The target was dihydroneopterin aldolase from Lecanorineae.

Target sequence: MPMDTISLRNFHMTAVIGPDAWNRPGKSQPILLTLKLLIDTTSAGTSDEIAHTFSYGQMCNDTTLLSDGHFRSIDELTTNLVGIALAKNWPGESLQISCVAPKALLRVEGGLGRDITLRKQWIESQTTRQQIWGWERHAWLVKKLKVACIIGVNPHERLEKQQVTINLEVVGAQGKDEEDGKEQNGEGKAPWATLVSRVCSVVERSEFQTLEALATLIARTCLEDFPIPQITVSTEKPSALTFVEGAGVEITRDRSFLNH

Starting nanobody (both chains numbered sequentially): QVQLQESGGGLVQAGGSLRLSCAASGSTSDFDNMGWYRQAPGKEREFVATITSSGFANYADSVKGRFTISRDNAKNTVYLQMNSLKPEDTAVYYCAVTLETYGDTRYFTAYWGQGTQVTVSS

Folding the sequences together gives this model.
């Protein structure tokens, strides 16, 4: 079903979201928010209250309430945004949030990302029917981690390190399992800095001929060493091919992979 | 069912103080965010302050330095201490809380109080 979209792309703000890339507490850092609100144009039951009085200007004003805020993590920041959206009765059928902290992690050129998709749903209790915003999907992203290693089959590639670009996406568990993971992983970016350091360590020492083998090592390392239910690993090296800037592989693995 | 009971509103002279309270009941889980919003006649509802379960507070610029939000997690109660009140603070003040629930899917709900009138005379 086609739907209208109201969006803010790369809303720039600053906030404290836990320790910075140098592990210093209380430091404000840049935050980029992209918000997409999907509005159903067939709104016969709610049209006067929703559709045409809410705008991206209102969304922007409400989002500004987070500016210069102090949060323990990106997760706390995004939870506060959802709280504001609920309290302000934002319209629409779905809210997509992309929160990027571009300076959160050393060696990660694109920063640490948090993607959340919420969908409006109805639940029924014993006495009432209530509208909620349910989590449809959520993920953490490590964007453009840069690591030098030996990679490739060609003789010249065996002699000199190449800078590999690594993207990681960790899709979170749903429902009860996510609450368990939240309890175990309550600190903001400290677990991600540790994960990045571990990945750098294993990649720097690797000498694989193929990007698939490298991506597989990264996926196994993350799944074995961290409480991650599933990970998508993208690896790309500079291409010697005349027609491309880089060559890459993307794989997705879950914990069942560890039994093989 | 979550229920919110607001108290502490009333009439006060400019420069005076009021303390609002909002007790939340009917949930077996701790609330994530608790906060205050206000609406003056003929104006849109405006954010005043929120406080997270870990105690981190955020304020609208118009109230920074004058208002203090706090919460008592054992009582599921949020407070707004309003000092140095001005006539432009006159509004109905609404308590809002959010609850994050984990079931077959994770979801958020918000609950609102009925509002309490605060009137600041010049």
């Amino acid at each position: 079903m086609p739907m209208d979209t109201i969006s803010l792309r790369n809303f720039h703000m600053t906030a404290v979201i836990g320790p910075d890339a140098w592990n210093r507490p209380g430091k404000s850092q840049p935050i980029l928010l992209t918000l997409k609100l999907l509005i159903d144009t067939t709104s016969a039951g709610t049209s006067d209250e929703i559709a045409h009085t809410f705008s991206y200007g209102q969304m922007c004003n409400d989002t500004t309430l987070l500016s210069d805020g102090h949060f323990r993590s990106i997760d706390e920041l995004t939870t506060n945004l959802v709280g504001i959206a609920l309290a302000k009765n934002w319209p629409g059928e779905s809210l997509q949030i992309s929160c990027v902290a571009p300076k959160a992690l050393l060696r990660v050129e694109g920063g640490l990302g948090r993607d959340i998709t919420l969908r409006k749903q109805w639940i029924e209790s014993q006495t009432t029917r209530q509208q909620i915003w349910g989590w449809e999907r959520h993920a953490w992203l490590v964007k453009k981690l840069k690591v030098a290693c030996i990679i490739g089959v060609n003789p010249h590639e065996r002699l000199e390190k190449q800078q590999v670009t690594i993207n990681l996406e960790v899709v979170g568990a749903q429902g009860k399992d996510e609450e368990d993971g939240k309890e175990q992983n309550g600190e903001g970016k400290a677990p991600w800095a540790t994960l990045v350091s571990r990945v750098c360590s294993v990649v720097e020492r690797s000498e694989f001929q193929t990007l698939e083998a490298l991506a597989t090592l990264i996926a196994r390392t993350c799944l074995e060493d961290f409480p991650i239910p599933q990970i998508t690993v993208s690896t790309e090296k500079p291409s010697a091919l005349t027609f491309v800037e880089g060559a890459g592989v993307e794989i997705t693995r879950d914990r069942s992979f560890l039994n093989h | 069912q979550v229920q919110l009971q607001e108290s502490g509103g009333g009439l006060v002279q400019a420069g005076g103080s009021l303390r609002l309270s909002c007790a939340a009941s009917g949930s077996t889980s701790d609330f994530d965010n608790m906060g205050w919003y206000r609406q003056a006649p003929g104006k849109e509802r405006e954010f005043v302050a929120t406080i997270t379960s870990s105690g981190f507070a955020n304020y609208a610029d118009s109230v920074k330095g004058r208002f203090t939000i706090s919460r008592d997690n054992a009582k599921n109660t949020v407070y707004l201490q309003m000092n140095s009140l001005k006539p432009e603070d006159t509004a109905v003040y609404y308590c809002a809380v959010t609850l994050e629930t984990y079931g077959d899917t994770r979801y958020f709900t918000a609950y609102w109080g009925q509002g309490t009138q605060v009137t600041v005379s010049s």

All structures and outcomes were computed, and none was confirmed by experiment.

## Design 1

With Y102E and R106S applied to binder CDR3, predicted binding was reduced. Tyr102 had rested against target Gly175, Glu178 and Glu179, whereas glutamate held no steady contact, perhaps repelled by this acidic patch. Ser106 kept the backbone hydrogen bond to target Trp135 but lost arginine's salt bridge to Glu178.

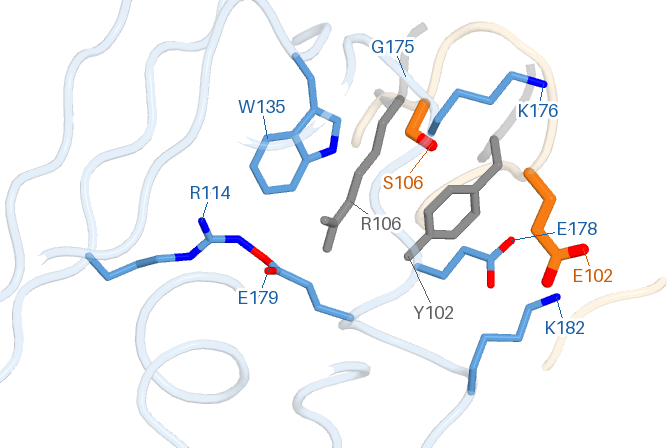
R106S and Y102E near target Trp135, Glu178 and Glu179, with old side chains gray, new ones orange and target residues blue. Dashes in these pictures mark polar contacts in a single prediction; only those that persist from model to model count as bonds in the text.

## Design 2

As for N33L in CDR1 and Y107L in CDR3, predicted binding suffered. Asn33 had only grazed target Thr79 and Asn80, while Tyr107 had lain against Ile123 and Ile132. The variant could not be placed reliably; leucine may have covered those isoleucines less well than a ring.

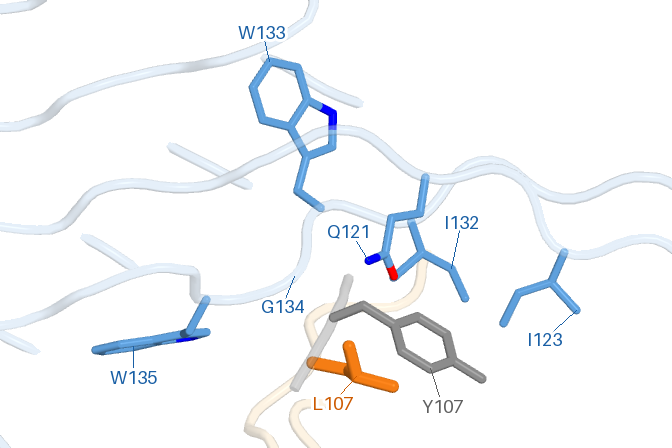
Y107L beside target Ile123 and Ile132.

## Design 3

In the model, T52K in CDR2, with G103Q and F108V in CDR3, appeared to compromise binding severely. No dependable pose emerged. Thr52 had hydrogen-bonded to target Glu76, and Gly103 had brushed Gly175 and Lys176. Phe108 had nestled against helical Thr79, Val82 and Leu86, a surface valine was probably too small to fill.

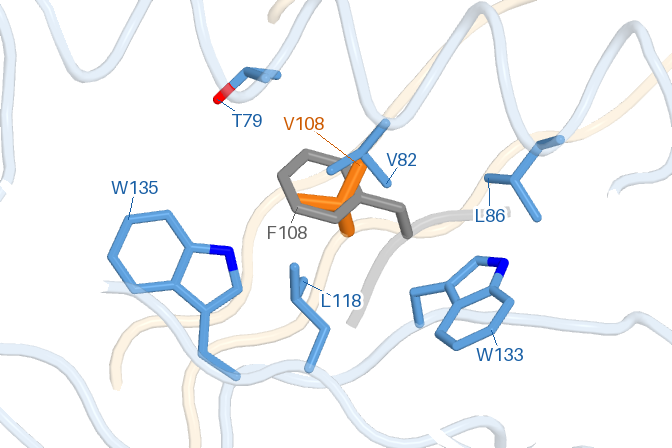
F108V among target Thr79, Val82, Leu86 and Trp133.

## Design 4

Y102R and F108Y, applied together, yielded a predicted tighter binder, which became the running best. Tyr108 kept the backbone bond to target Trp133, added a hydrogen bond to Thr79, and packed against Leu118 and Trp135 in place of Leu86. Arg102 lay against Glu178, plausibly suiting the acidic patch despite nearby Lys182. Neither swap was tested alone.

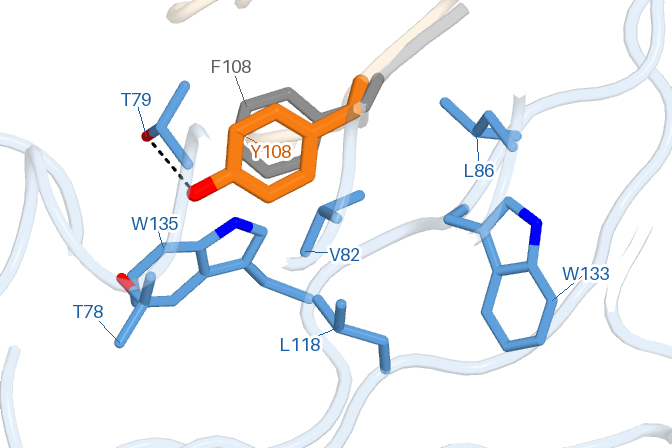
F108Y among target Thr79, Val82, Leu118 and Trp135.

## Design 5

Engagement of the target by the S54V, T98A and T109K variant was predicted to wane sharply. In CDR2, Ser54 had touched target Arg72; in CDR3, Thr98 had met Gly83, and Thr109 had met Gln130 and Ile132. Without a trustworthy pose, the contacts could not explain the loss.

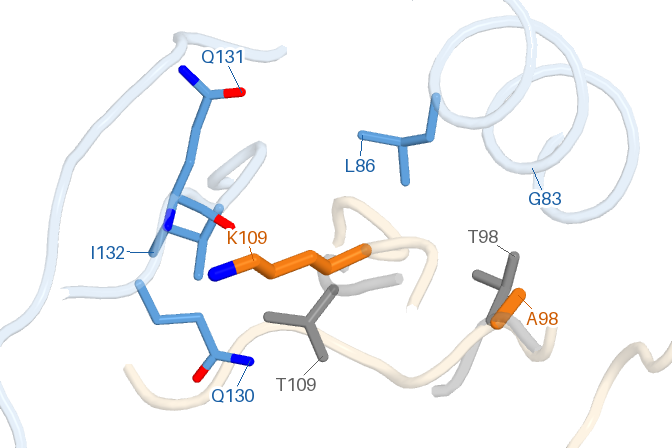
T109K and T98A near target Gly83, Gln130 and Ile132, with the variant laid onto the earlier pose.

## Design 6

With D32V in CDR1 and T52I and N58D in CDR2, predicted binding was enhanced, and all three were carried forward. The pose shifted. Val32 kept aspartate's contact with target Thr79 and added Gly83, while Ile52 left Glu76 for Asn80 and Ile84. Nonpolar side chains plausibly suited this helix face. Asp58, where asparagine had made only glancing contacts, packed against Leu65 and formed a salt bridge with Lys88, though close to Asp62. Binder Asn33 and Tyr37 gained hydrogen bonds to the backbone of target Gly83 and Ala87, respectively.

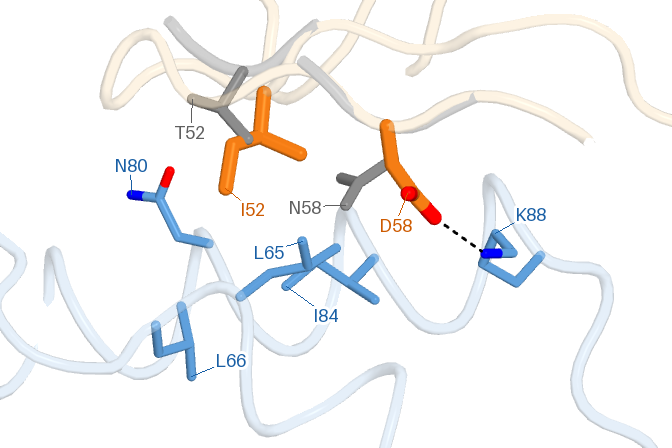
N58D and T52I near target Leu65, Asn80, Ile84 and Lys88, with the old binder laid onto the new pose.

## Design 7

For S54V and A57T in CDR2 with T105R and T109K in CDR3, predicted binding improved, giving a new running best. Val54 gave up serine's side-chain hydrogen bond to target Asn80 but kept the backbone one, and packed against Glu76 and Asn80 as well as Phe71. Thr57, like alanine, scarcely reached Leu65. Arg105 and Lys109 added hydrogen bonds to Gln121 and Gln130, probably helped by their length.

S54V and T109K had also appeared in Design 5, so that loss may have reflected T98A or the earlier pose.

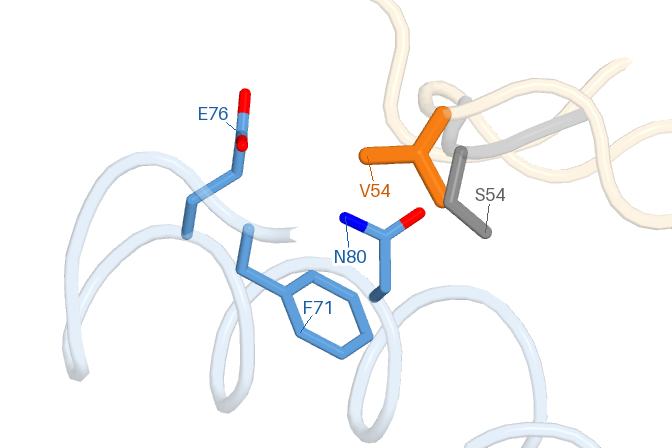
S54V beside target Phe71, Glu76 and Asn80.

## Design 8

In the model, S53T and D58P, both in CDR2, appeared to weaken binding. Thr53 retained serine's side-chain hydrogen bond to target Asn80 but not the backbone one. Pro58 still touched Leu65 but could not pair with Lys88. Binder Arg102 also lost a salt bridge it had by then formed with target Asp180.

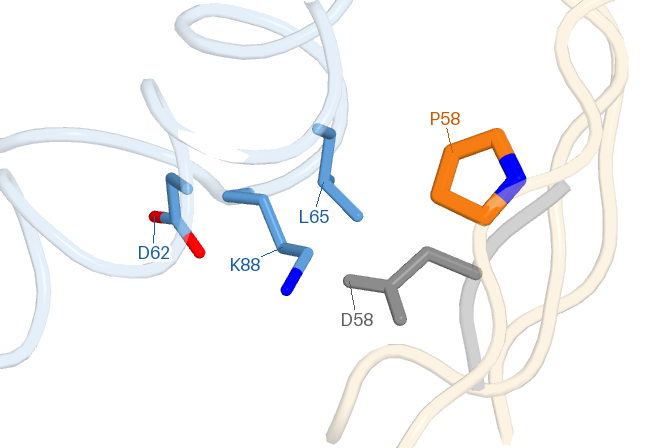
D58P near target Asp62, Leu65 and Lys88.

## Design 9

F56L and D58N, applied to CDR2, yielded a binder predicted to be much looser. Phe56 had spanned target Leu65, Leu66 and Gly69, whereas leucine reached only Leu66. Neutral Asn58 stayed on Leu65 without the Lys88 salt bridge. Together with Design 8, this suggested that the charge pair outweighed any repulsion from Asp62.

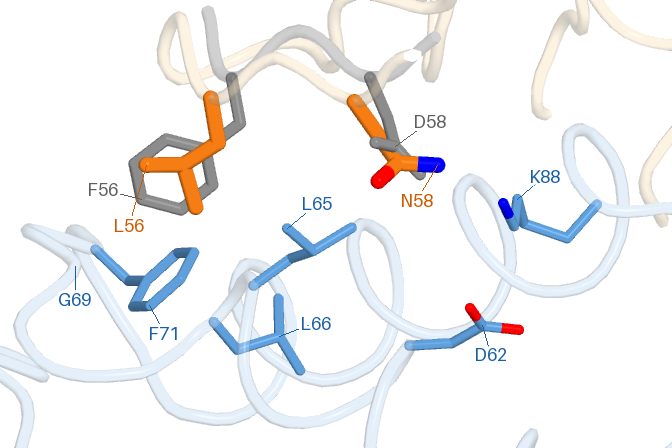
F56L and D58N near target Leu65, Leu66, Gly69 and Lys88.

## Design 10

Engagement of the target by the N33D, F56Y, R105N and Y107F variant was predicted to fall steeply. The pose moved, and all four positions lost contacts. Asp33, lacking asparagine's amide donor, no longer bonded to the backbone of target Gly83. Tyr56 kept only Leu65, the shorter Asn105 lost Gln121, and Phe107 held Ile132 but not Ile123.

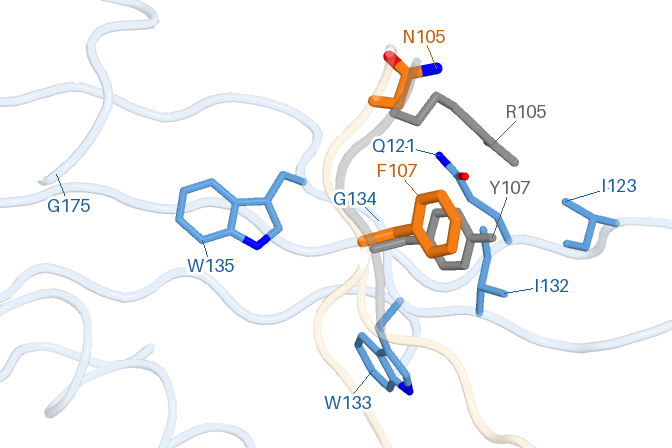
Y107F and R105N near target Gln121, Ile123 and Ile132.

## Design 11

With V32P and N33R in CDR1 and R102D and D104Y in CDR3, predicted binding was greatly reduced. No reliable pose was found. Val32 and Asn33 had sat against target Gly83, where proline or bulky arginine may have fitted poorly. Asp102 put a negative charge where arginine had paired with Asp180. Asp104 had only skimmed Gly175.

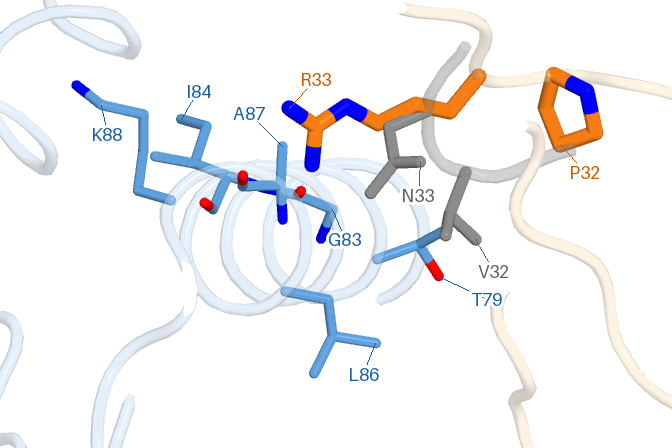
N33R and V32P near target Thr79, Gly83 and Ala87, with the variant laid onto the earlier pose.

## Design 12

As for F56I and R106L, predicted binding was essentially unaffected, and the running best was kept. Ile56 lost target Gly69 but held both Leu65 and Leu66. Leu106 preserved the backbone bond and packing with Trp135, shedding both a salt bridge to Asp180 and a possible repulsion from Arg114. The Arg102–Asp180 and Arg105–Gln121 links from binder to target also vanished, suggesting that neither was essential.

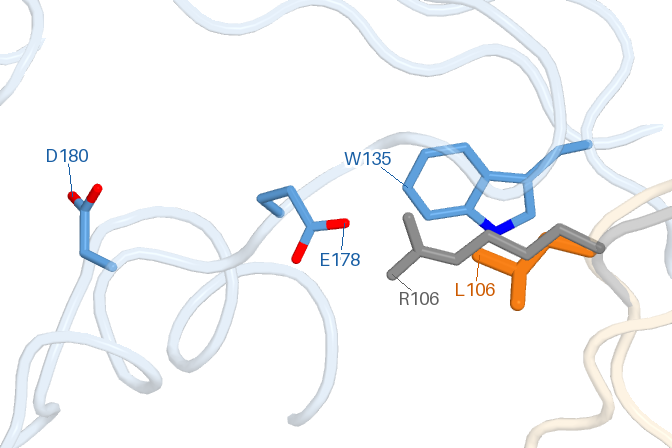
R106L near target Trp135, Glu178 and Asp180.

## Design 13

In the model, R106Y and Y107L appeared to compromise binding severely. Tyr106 kept its hold on target Trp135 and added Gly175 but lost the Asp180 salt bridge. Leu107 touched Ile132 without reaching Ile123. Since Design 12 had tolerated losing Arg106, and every variant lacking Tyr107 had fared worse, Y107L was the likelier cause.

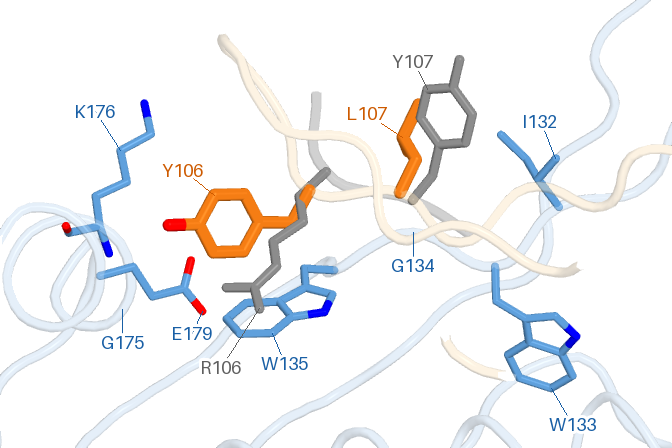
R106Y and Y107L near target Ile132, Trp135 and Gly175.

## Design 14

G103P and Y108F, applied to CDR3, yielded a binder predicted to be far looser. Gly103 had formed a backbone hydrogen bond with target Lys176; proline, rigid and without an amide hydrogen, made no lasting contact. Phe108 kept tyrosine's packing and its backbone bond to Trp133, but lost a hydrogen bond to Trp135. Either loss could have contributed.

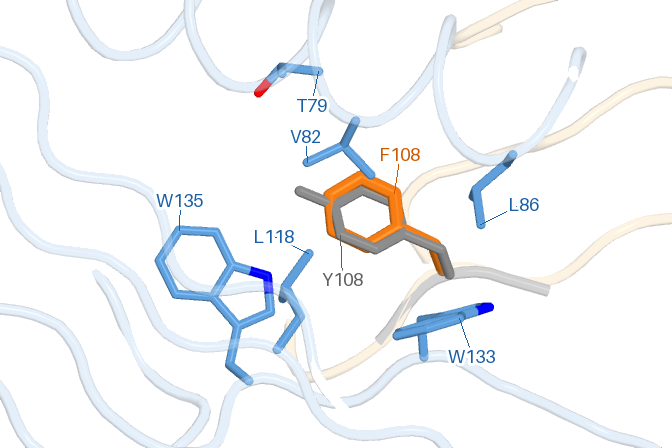
Y108F among target Val82, Leu86, Leu118, Trp133 and Trp135.

## Overall best and interface preferences

Design 7 was the overall best, with a confidently modelled interface and predicted binding far better than the start. It carried D32V, T52I, S54V, A57T, N58D, Y102R, T105R, F108Y and T109K.

Final sequence: QVQLQESGGGLVQAGGSLRLSCAASGSTSDFVNMGWYRQAPGKEREFVATIISVGFTDYADSVKGRFTISRDNAKNTVYLQMNSLKPEDTAVYYCAVTLETRGDRRYYKAYWGQGTQVTVSS

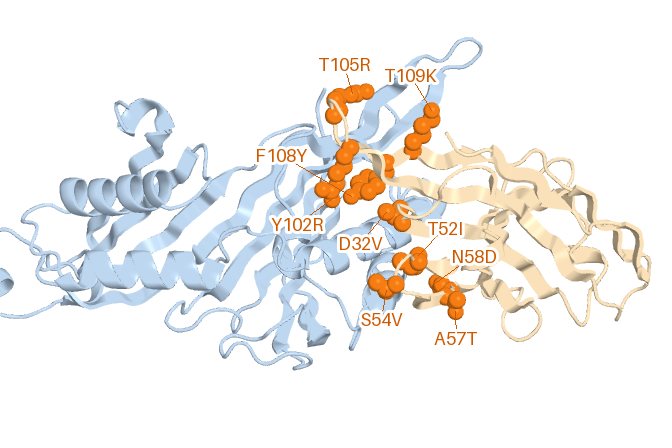
The final complex, with the target pale blue, the binder pale orange and side chains that differ from the start as orange spheres.

Because swaps always came in groups, preferences at single positions remained inferences. In CDR3, the predictions favored backbone pairing with target Trp133 and Trp135, Tyr108 in the hydrophobic patch around Val82, Leu86 and Leu118, and Tyr107 across Ile123 and Ile132. Flexible Gly103, Arg102 near the acidic patch, and long hydrogen-bond donors at 105 and 109 completed the loop. Position 106 accepted arginine or leucine.

Against the target's helices, the predictions favored nonpolar residues at binder positions 32, 52 and 54, with Asn33 bonding to Gly83 and Ser53 to Asn80. They also favored phenylalanine or isoleucine at 56, covering both Leu65 and Leu66, and aspartate at 58, facing Lys88. They disfavored designs with an acid at 102, proline at 103, a small side chain at 108, or replacements of Asn33, Asp58 or Tyr107.